The target was a YadA-like family protein from Yersinia.

Target sequence: MYADSNSSQTLKTANSYTDVTVSNSTKKATRESNQYTDHKFSQLDNRLDKLDKRVDKGLASSAALNSLFQPYGVGKVNFTAGVGGYRSSQALAIGSGYRVNESVAFKAGVAYAGSSNVMYNASFNIEWYII

Starting binder sequence: SPEIRRAVNDAFDAARNKEPFVRRLELIDEDDPDRRVILNATVEPPPPSDPGGPAHIDLDFEFTGMSAEAVADIMREAADVIEANQ

Modelled complex:
């Protein structure tokens, strides 16, 4: 009788200690998992913001480059400049070109949208008669 | 670059057939994915009101993260294909 009573109380104490230890370990593991998850979401949010700004600057740069005039005079070099924008981003482009003959012209340009965002373009324009 | 040569030749073929043509080609450097070339090739055939007029071919290259030497190599290749179609 006394051995059974002592064994029952010892088991309840051991079970209580085990329950508390498991609960504390679970809370720690949950907290650490949540902190890791929050950090990863923050990293993803930052990457998405950087991507969004880079895309906007790219679109602004392309708009600026598209504003540049081709050379019209045969055998002449031109210089041209333009500004492009998209949403809150802006780019400045400068360019130069050469019209080789009545059929073929070449131009090249560079656009800057800030933060080391530099885009180059180069183009051929061909007016080609089909026989 | 066989992709660039093909796109340029296809633009001239469309011009020969008096067909409109639009193609966007994006090439990314395997060793550095921040380096890329985009070719926008377009062909406008003669309008119906002037069927004897020229086709207009525009080959627009956009370069990101590339050296001047690499840009010059690509533009030289394009010029060679243009000359071959003259």
């Amino acid at each position: 009788m006394y051995a059974d009573s002592n064994s029952s109380q010892t088991l309840k104490t051991a079970n209580s200690y085990t329950d508390v230890t498991v609960s504390n370990s679970t809370k720690k593991a949950t907290r650490e998992s949540n902190q890791y998850t929050d950090h990863k979401f923050s990293q993803l949010d930052n990457r998405l913001d950087k991507l969004d700004k880079r895309v906007d600057k790219g679109l602004a740069s392309s708009a600026a480059l598209n504003s540049l005039f081709q050379p019209y005079g045969v055998g002449k070099v031109n210089f041209t400049a333009g500004v492009g924008g998209y949403r809150s981003s802006q780019a400045l482009a400068i360019g130069s070109g050469y019209r080789v003959n009545e059929s073929v012209a070449f131009k090249a340009g560079v656009a800057y949208a800030g933060s080391s965002n530099v885009m180059y373009n180069a183009s051929f324009n061909i007016e080609w008669y089909i026989i | 670059s066989p992709e660039i040569r093909r796109a340029v030749n296809d633009a001239f073929d469309a011009a020969r057939n008096k067909e409109p043509f639009v193609r966007r080609l994006e090439l990314i450097d395997e060793d550095d994915p921040d380096r890329r070339v985009i070719l926008n090739a377009t062909v406008e055939p003669p309008p119906p009101s002037d069927p004897g007029g020229p086709a207009h071919i525009d080959l627009d290259f956009e370069f990101t993260g590339m050296s001047a030497e690499a840009v010059a190599d690509i533009m030289r290749e394009a010029a060679d294909v243009i000359e071959a179609n003259q």

All structures and binding outcomes described here were computed, not measured.

The first step combined Ala55Asp and Leu59Arg in the binder's third strand. Ala55 had paired backbone to backbone with target Trp128, while Leu59 had paired with target Phe124 and rested against Ile126. The variant was predicted to diminish binding sharply, and the starting design remained the running best. No reliable bound arrangement emerged, perhaps because both charges fell beside nonpolar target side chains.

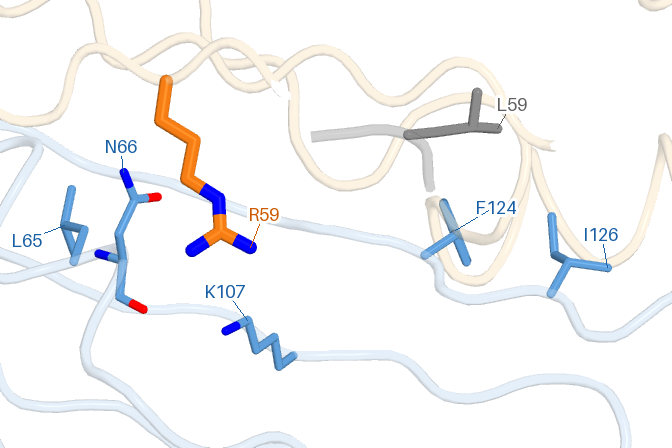
Leu59Arg, overlaid on the earlier pose near target Phe124 and Ile126, with the old side chain gray, the new one orange and target residues blue. These views use one predicted model apiece and draw its polar contacts as dashes; the text follows the consensus of the predictions, so the two can differ.

Ala55Pro and Leu59Gln revisited those positions, joined by Ile82Val in the second helix, where isoleucine had touched target Phe124 and Ile126. Predicted affinity fell steeply, and the complex could not be modelled with confidence. Proline lacks the amide hydrogen used in strand pairing and glutamine is polar, so either could have been responsible.

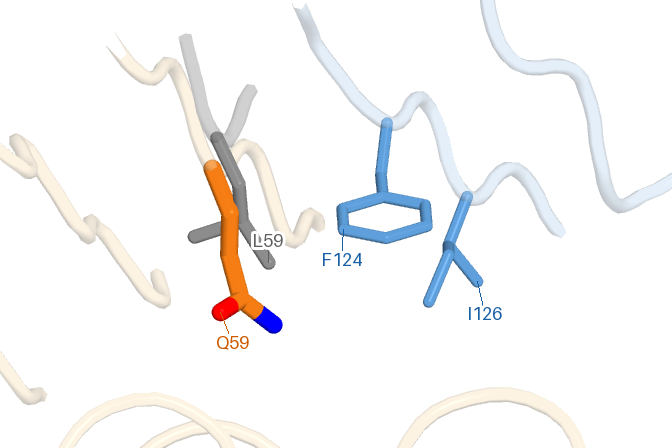
Leu59Gln beside target Phe124 and Ile126.

Next came Ala15Arg and Phe63Leu. Ala15, in the first helix, had lain against target Trp128, and Phe63 had met target Tyr120 through both backbone pairing and packing. The calculation strongly disfavored the pair and left its placement uncertain. Arginine may have crowded the tryptophan, or leucine may have replaced the aromatic ring poorly.

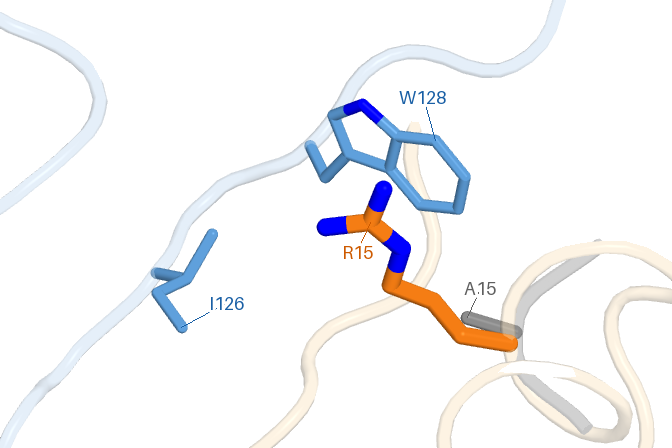
Ala15Arg, overlaid on the earlier pose near target Ile126 and Trp128.

Phe61Tyr altered a strand residue paired with target Ala122, while Gln86Lys changed the binder's C-terminus, which had only grazed target Ile126 and Trp128. This was expected to be a much weaker binder. With no dependable pose, the cause was unclear, though tyrosine's hydroxyl may have lacked a partner in nonpolar surroundings.

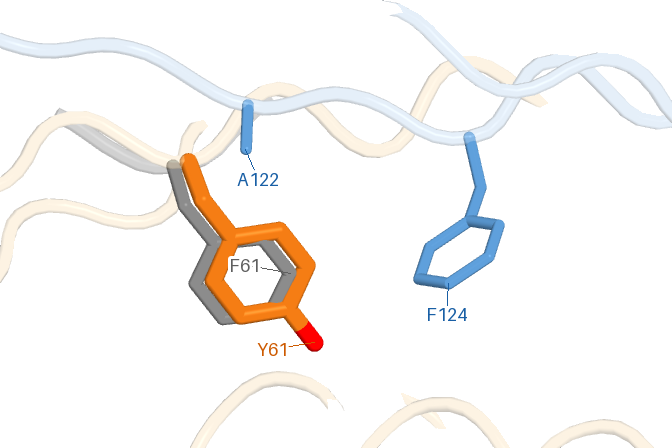
Phe61Tyr, overlaid on the earlier pose near target Ala122 and Phe124.

The following step introduced Lys18Tyr and Glu62His. Lys18, in a loop, had leaned on target Ile130, and Glu62, in the third strand, had brushed target Tyr120 and Asn121. Together they were predicted to boost binding, and the variant became the running best. Tyr18 kept the Ile130 contact, His62 settled against target Met119 and Asn121, and binder Phe61 gained a backbone hydrogen bond to Asn121. The rings plausibly offered better packing surfaces than the flexible charged chains, although their contributions could not be separated.

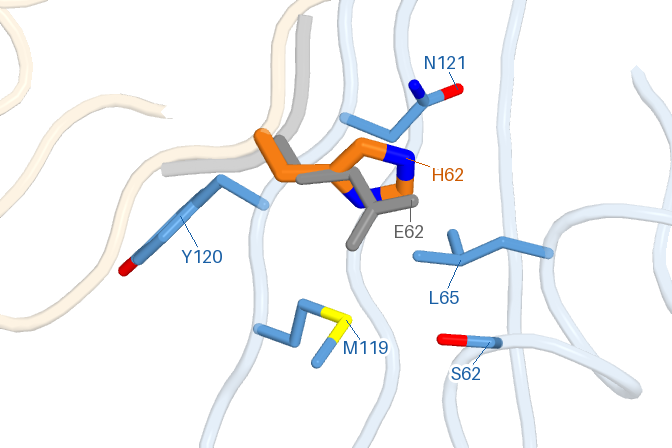
Glu62His among target Met119, Tyr120 and Asn121.

On this new background, Ile57Glu and Phe63Val were tested. Ile57 had paired with target Ile126 and packed against both it and Trp128, and Phe63 had paired with target Tyr120. The substitutions were expected to hurt badly, and no convincing complex formed. A carboxylate between those nonpolar target residues was probably costly, as losing the ring at 63 may also have been.

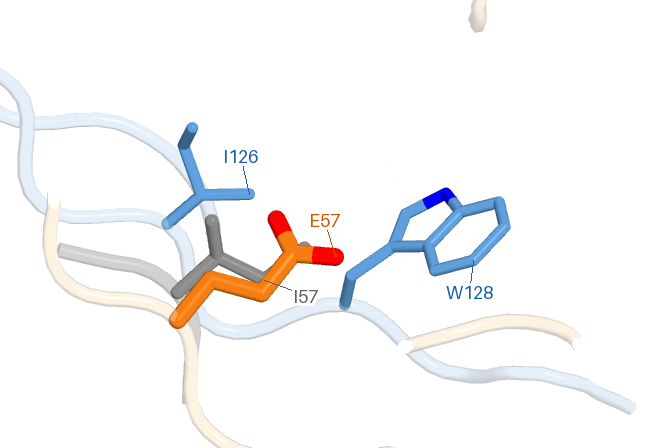
Ile57Glu, overlaid on the earlier pose near target Ile126 and Trp128.

Tyr18Arg, Ala55Met and Asp60Pro changed, respectively, the binder's contact with target Ile130, its strand partner for Trp128, and a residue hydrogen-bonded to target Asn121 and Ser123. Predicted affinity fell, and the running best stood. Met55 preserved the backbone pairing, but Arg18 scarcely reached Ile130 and Pro60 only skimmed target Ala122 and Ser123. Binder Phe61 also lost its bond to Asn121. The thinner packing and missing hydrogen bonds could both have contributed.

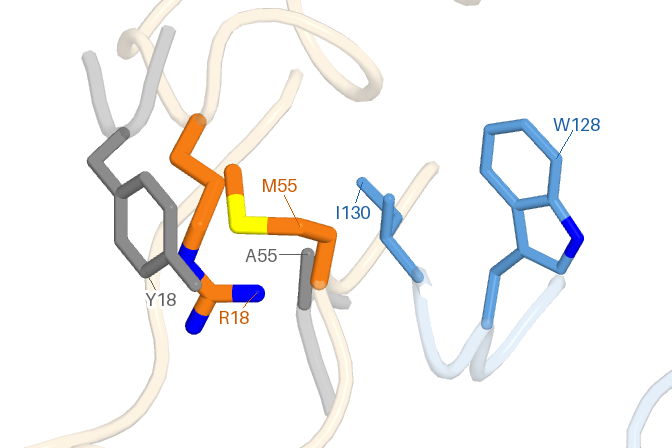
Ala55Met and Tyr18Arg near target Trp128 and Ile130.

Gly53Ala, at a loop residue in marginal contact with target Tyr129, was combined with Asp60Glu at the partner of target Asn121 and Ser123. Predicted binding was essentially unchanged, and neither was carried forward. Ala53 remained peripheral, while Glu60 bonded to Asn121 but not Ser123. Binder Phe61 again lost its bond to Asn121, suggesting that this polar network could tolerate some rearrangement.

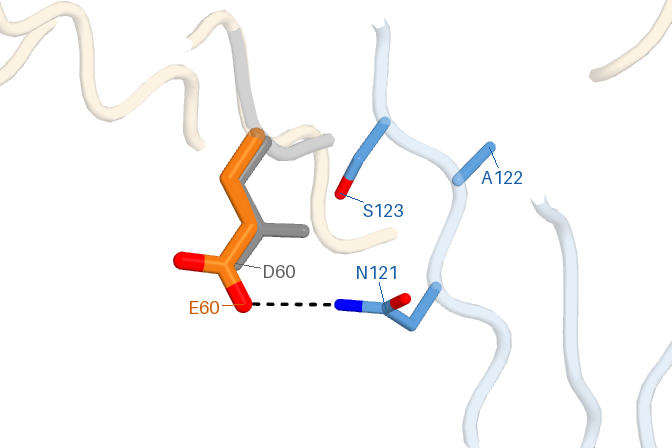
Asp60Glu alongside target Asn121, Ala122 and Ser123.

Leu59Trp enlarged the residue paired with target Phe124, and Gln86Ser shortened one at the fringe of target Trp128. The variant was heavily disfavored by the calculation, which found no trustworthy pose. Tryptophan may have been too bulky for the space beside Phe124.

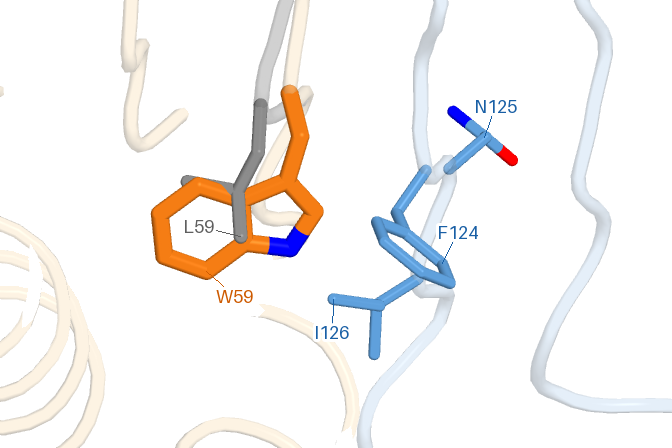
Leu59Trp, overlaid on the earlier pose near target Phe124, Asn125 and Ile126.

Phe61Arg and Phe63Ser replaced neighboring rings on the binder strand. Phe61 had bonded through its backbone to target Asn121 and Ala122, and Phe63 to Tyr120. The pair was predicted to diminish binding greatly, with no well-defined complex. Although backbone bonds need no particular side chain, the nonpolar rings may have held the strand in position to make them.

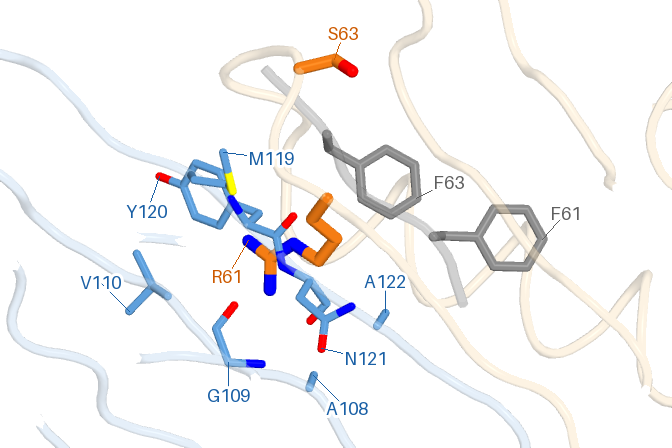
Phe61Arg and Phe63Ser, overlaid on the earlier pose near target Tyr120, Asn121 and Ala122.

Another step joined Arg16Phe, at a first-helix residue resting on target Trp128, with Leu59Phe, opposite target Phe124. Predicted affinity dropped markedly. Phe16 still touched Trp128, and Phe59 kept its pairing and reached target Ile126, but binder Met75 lost contact with target Phe106. Extra bulk may have shifted the second helix, though the contacts did not explain so large a loss.

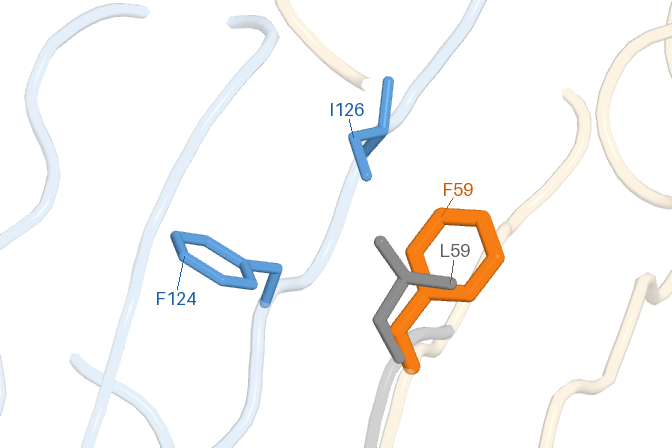
Leu59Phe beside target Phe124 and Ile126.

Asp60His and Phe63Met changed the residue bonded to target Asn121 and Ser123 and the one paired with Tyr120. A far weaker binder was expected, and its position on the target was unresolved. Histidine may have fitted the polar network poorly, or flexible methionine may have lacked the ring's shape.

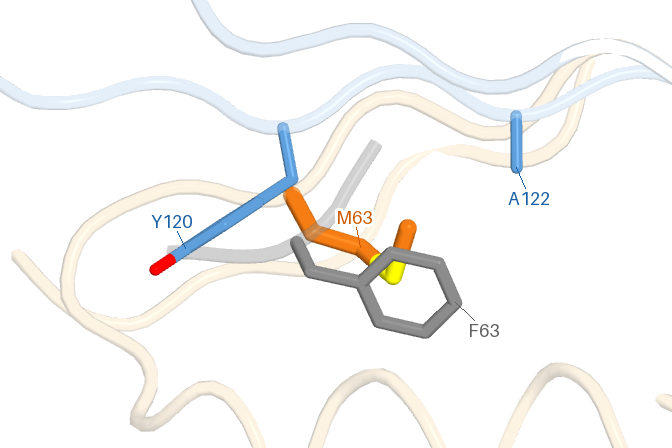
Phe63Met near target Tyr120 and Ala122.

Tyr18Leu was then combined with Ile57Tyr. The old residues had packed against target Ile130 and against target Ile126 and Trp128, respectively. The calculation disfavored the variant by a wide margin and gave no credible binding mode. Tyrosine at 57 may have overfilled a space suited to an aliphatic chain.

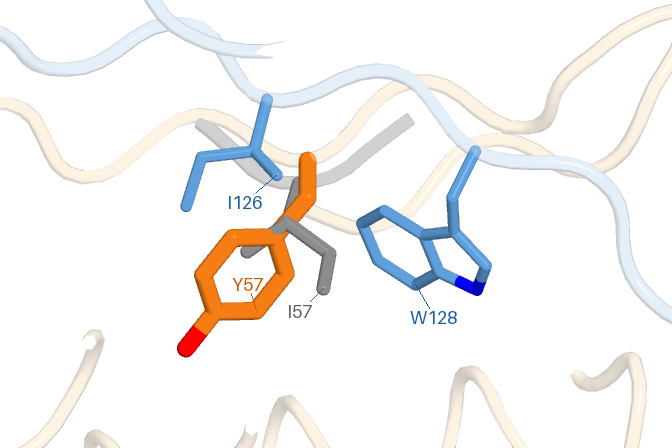
Ile57Tyr next to target Ile126 and Trp128.

Arg16Glu, Phe63Asn and Ala78Met altered the binder's contacts with target Trp128, Tyr120 and Phe124, respectively, the last from the second helix. They were expected to hurt severely, and the binder could not be placed reliably. Charge reversal beside the tryptophan, polarity at 63 and crowding at 78 were all possible causes.

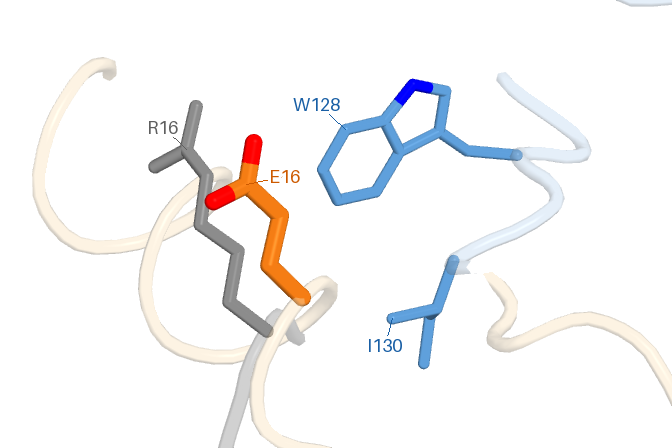
Arg16Glu, overlaid on the earlier pose near target Trp128 and Ile130.

Tyr18Phe trimmed the residue touching target Ile130, while Leu59Gln and Ala78Asp changed strand and helix neighbors of target Phe124. Predicted affinity fell a long way, leaving no settled pose. Polar groups beside the Phe124 ring seemed a likelier cause than the missing hydroxyl at 18.

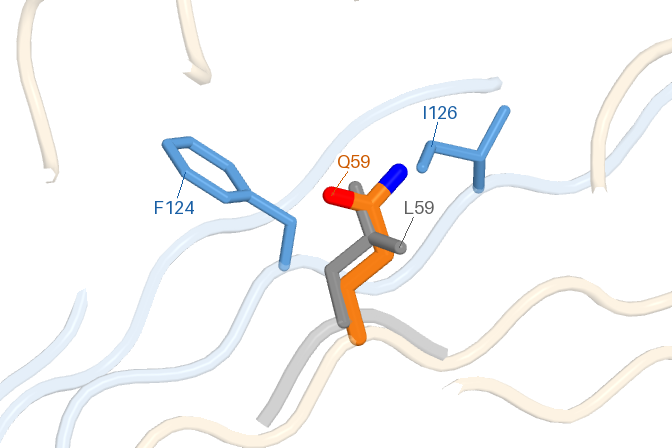
Leu59Gln near target Phe124 and Ile126.

Tyr18Trp and Asp60Ser again varied the partners of target Ile130 and of target Asn121 and Ser123. The combination was predicted to diminish binding substantially. Trp18 still met Ile130, but Ser60 bonded only to Ser123, and binder Arg16 came away from target Trp128. The larger ring may have displaced the first helix, although these modest changes left the size of the loss unexplained.

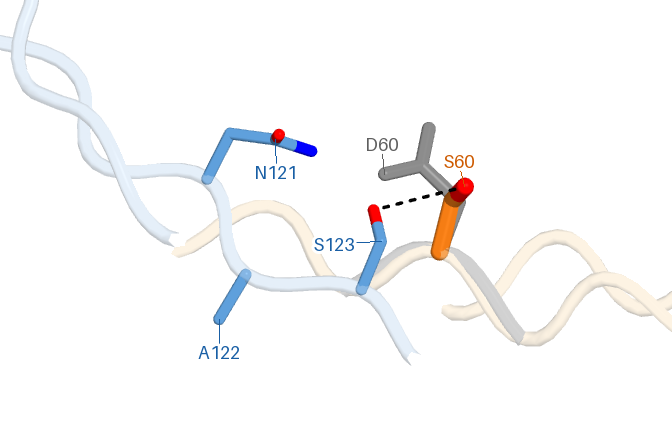
Asp60Ser alongside target Asn121, Ala122 and Ser123.

Met75Ser and Ala78Gly shrank side chains in the second helix. Met75 had contacted target Phe106, Ala122 and Phe124, and Ala78 had contacted Phe124. The calculation favored this variant, which became the running best. Both new residues made only glancing contact, and binder Pro54 slipped off target Trp128. However, binder Phe61 now packed against Ala122 and Phe124, and binder Val71 against target Tyr120. Removing bulk apparently let neighboring residues sit closer to the target.

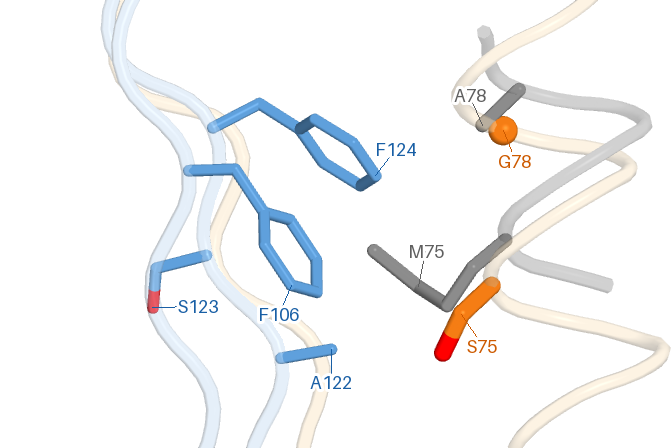
Met75Ser and Ala78Gly facing target Phe106, Ala122 and Phe124.

Ile57Leu, Leu59Val and Ala68Pro were made on that design. Ile57 and Leu59 had paired with and packed against target Ile126 and Phe124, respectively, while Ala68, in the second helix, had touched target Tyr120. The variant was expected to be a stronger binder and became the running best. Both strand residues kept their contacts, Leu57 added target Trp128, and Pro68 drew back from Tyr120. Binder Phe12 and Arg16 left Trp128, while binder Ala55 packed onto it and Pro46 reached target Ile130. Valine's preference for strands and leucine's different branching may have improved the fit, but no substitution was tested alone.

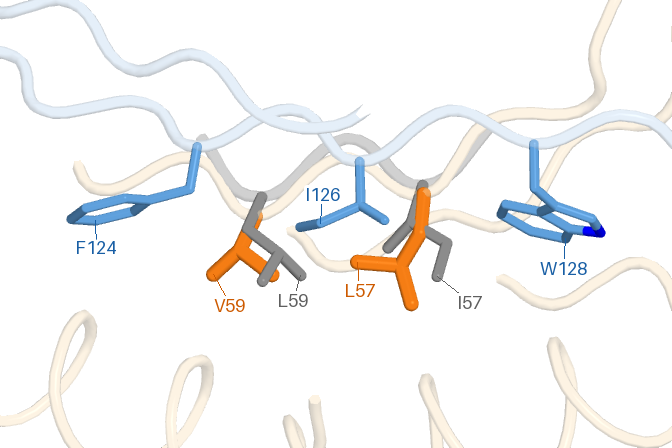
Ile57Leu and Leu59Val against target Phe124, Ile126 and Trp128.

That design was the best overall and was predicted to bind far better than the start, with a confidently modelled interface. It carried Lys18Tyr, Ile57Leu, Leu59Val, Glu62His, Ala68Pro, Met75Ser and Ala78Gly.

Final binder sequence: SPEIRRAVNDAFDAARNYEPFVRRLELIDEDDPDRRVILNATVEPPPPSDPGGPAHLDVDFHFTGMSPEAVADISREGADVIEANQ

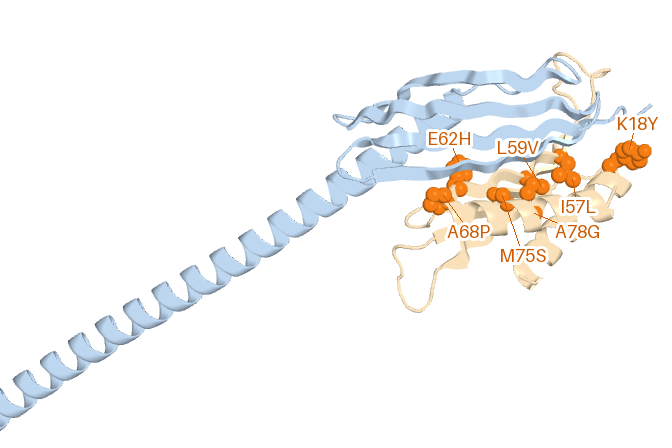
The whole final complex, with the target pale blue, the binder pale orange and side chains that differ from the start as orange spheres.

For this target, the predictions favored a binder strand whose positions 55, 57, 59, 61 and 63 paired with target Trp128, Ile126, Phe124, Ala122 and Tyr120. The preferred side chains were alanine at 55, medium aliphatic residues at 57 and 59, and phenylalanine at 61 and 63. Between them, binder Asp58 and Asp60 hydrogen-bonded to target Asn125 and Ser123, with glutamate apparently tolerated at 60 and histidine favored at 62. Around the strand, the predictions favored binder Tyr18 against target Ile130, very small residues at 75 and 78, and nonpolar Val71, Ala79 and Ile82 against target Tyr120 or Phe124.

The calculation disfavored variants with polar, charged or aromatic residues at 57 or 59, proline at 55 or 60, methionine or aspartate at 78, or any tested replacement of Phe61 or Phe63. Since substitutions always came in groups, these preferences were inferences from combinations.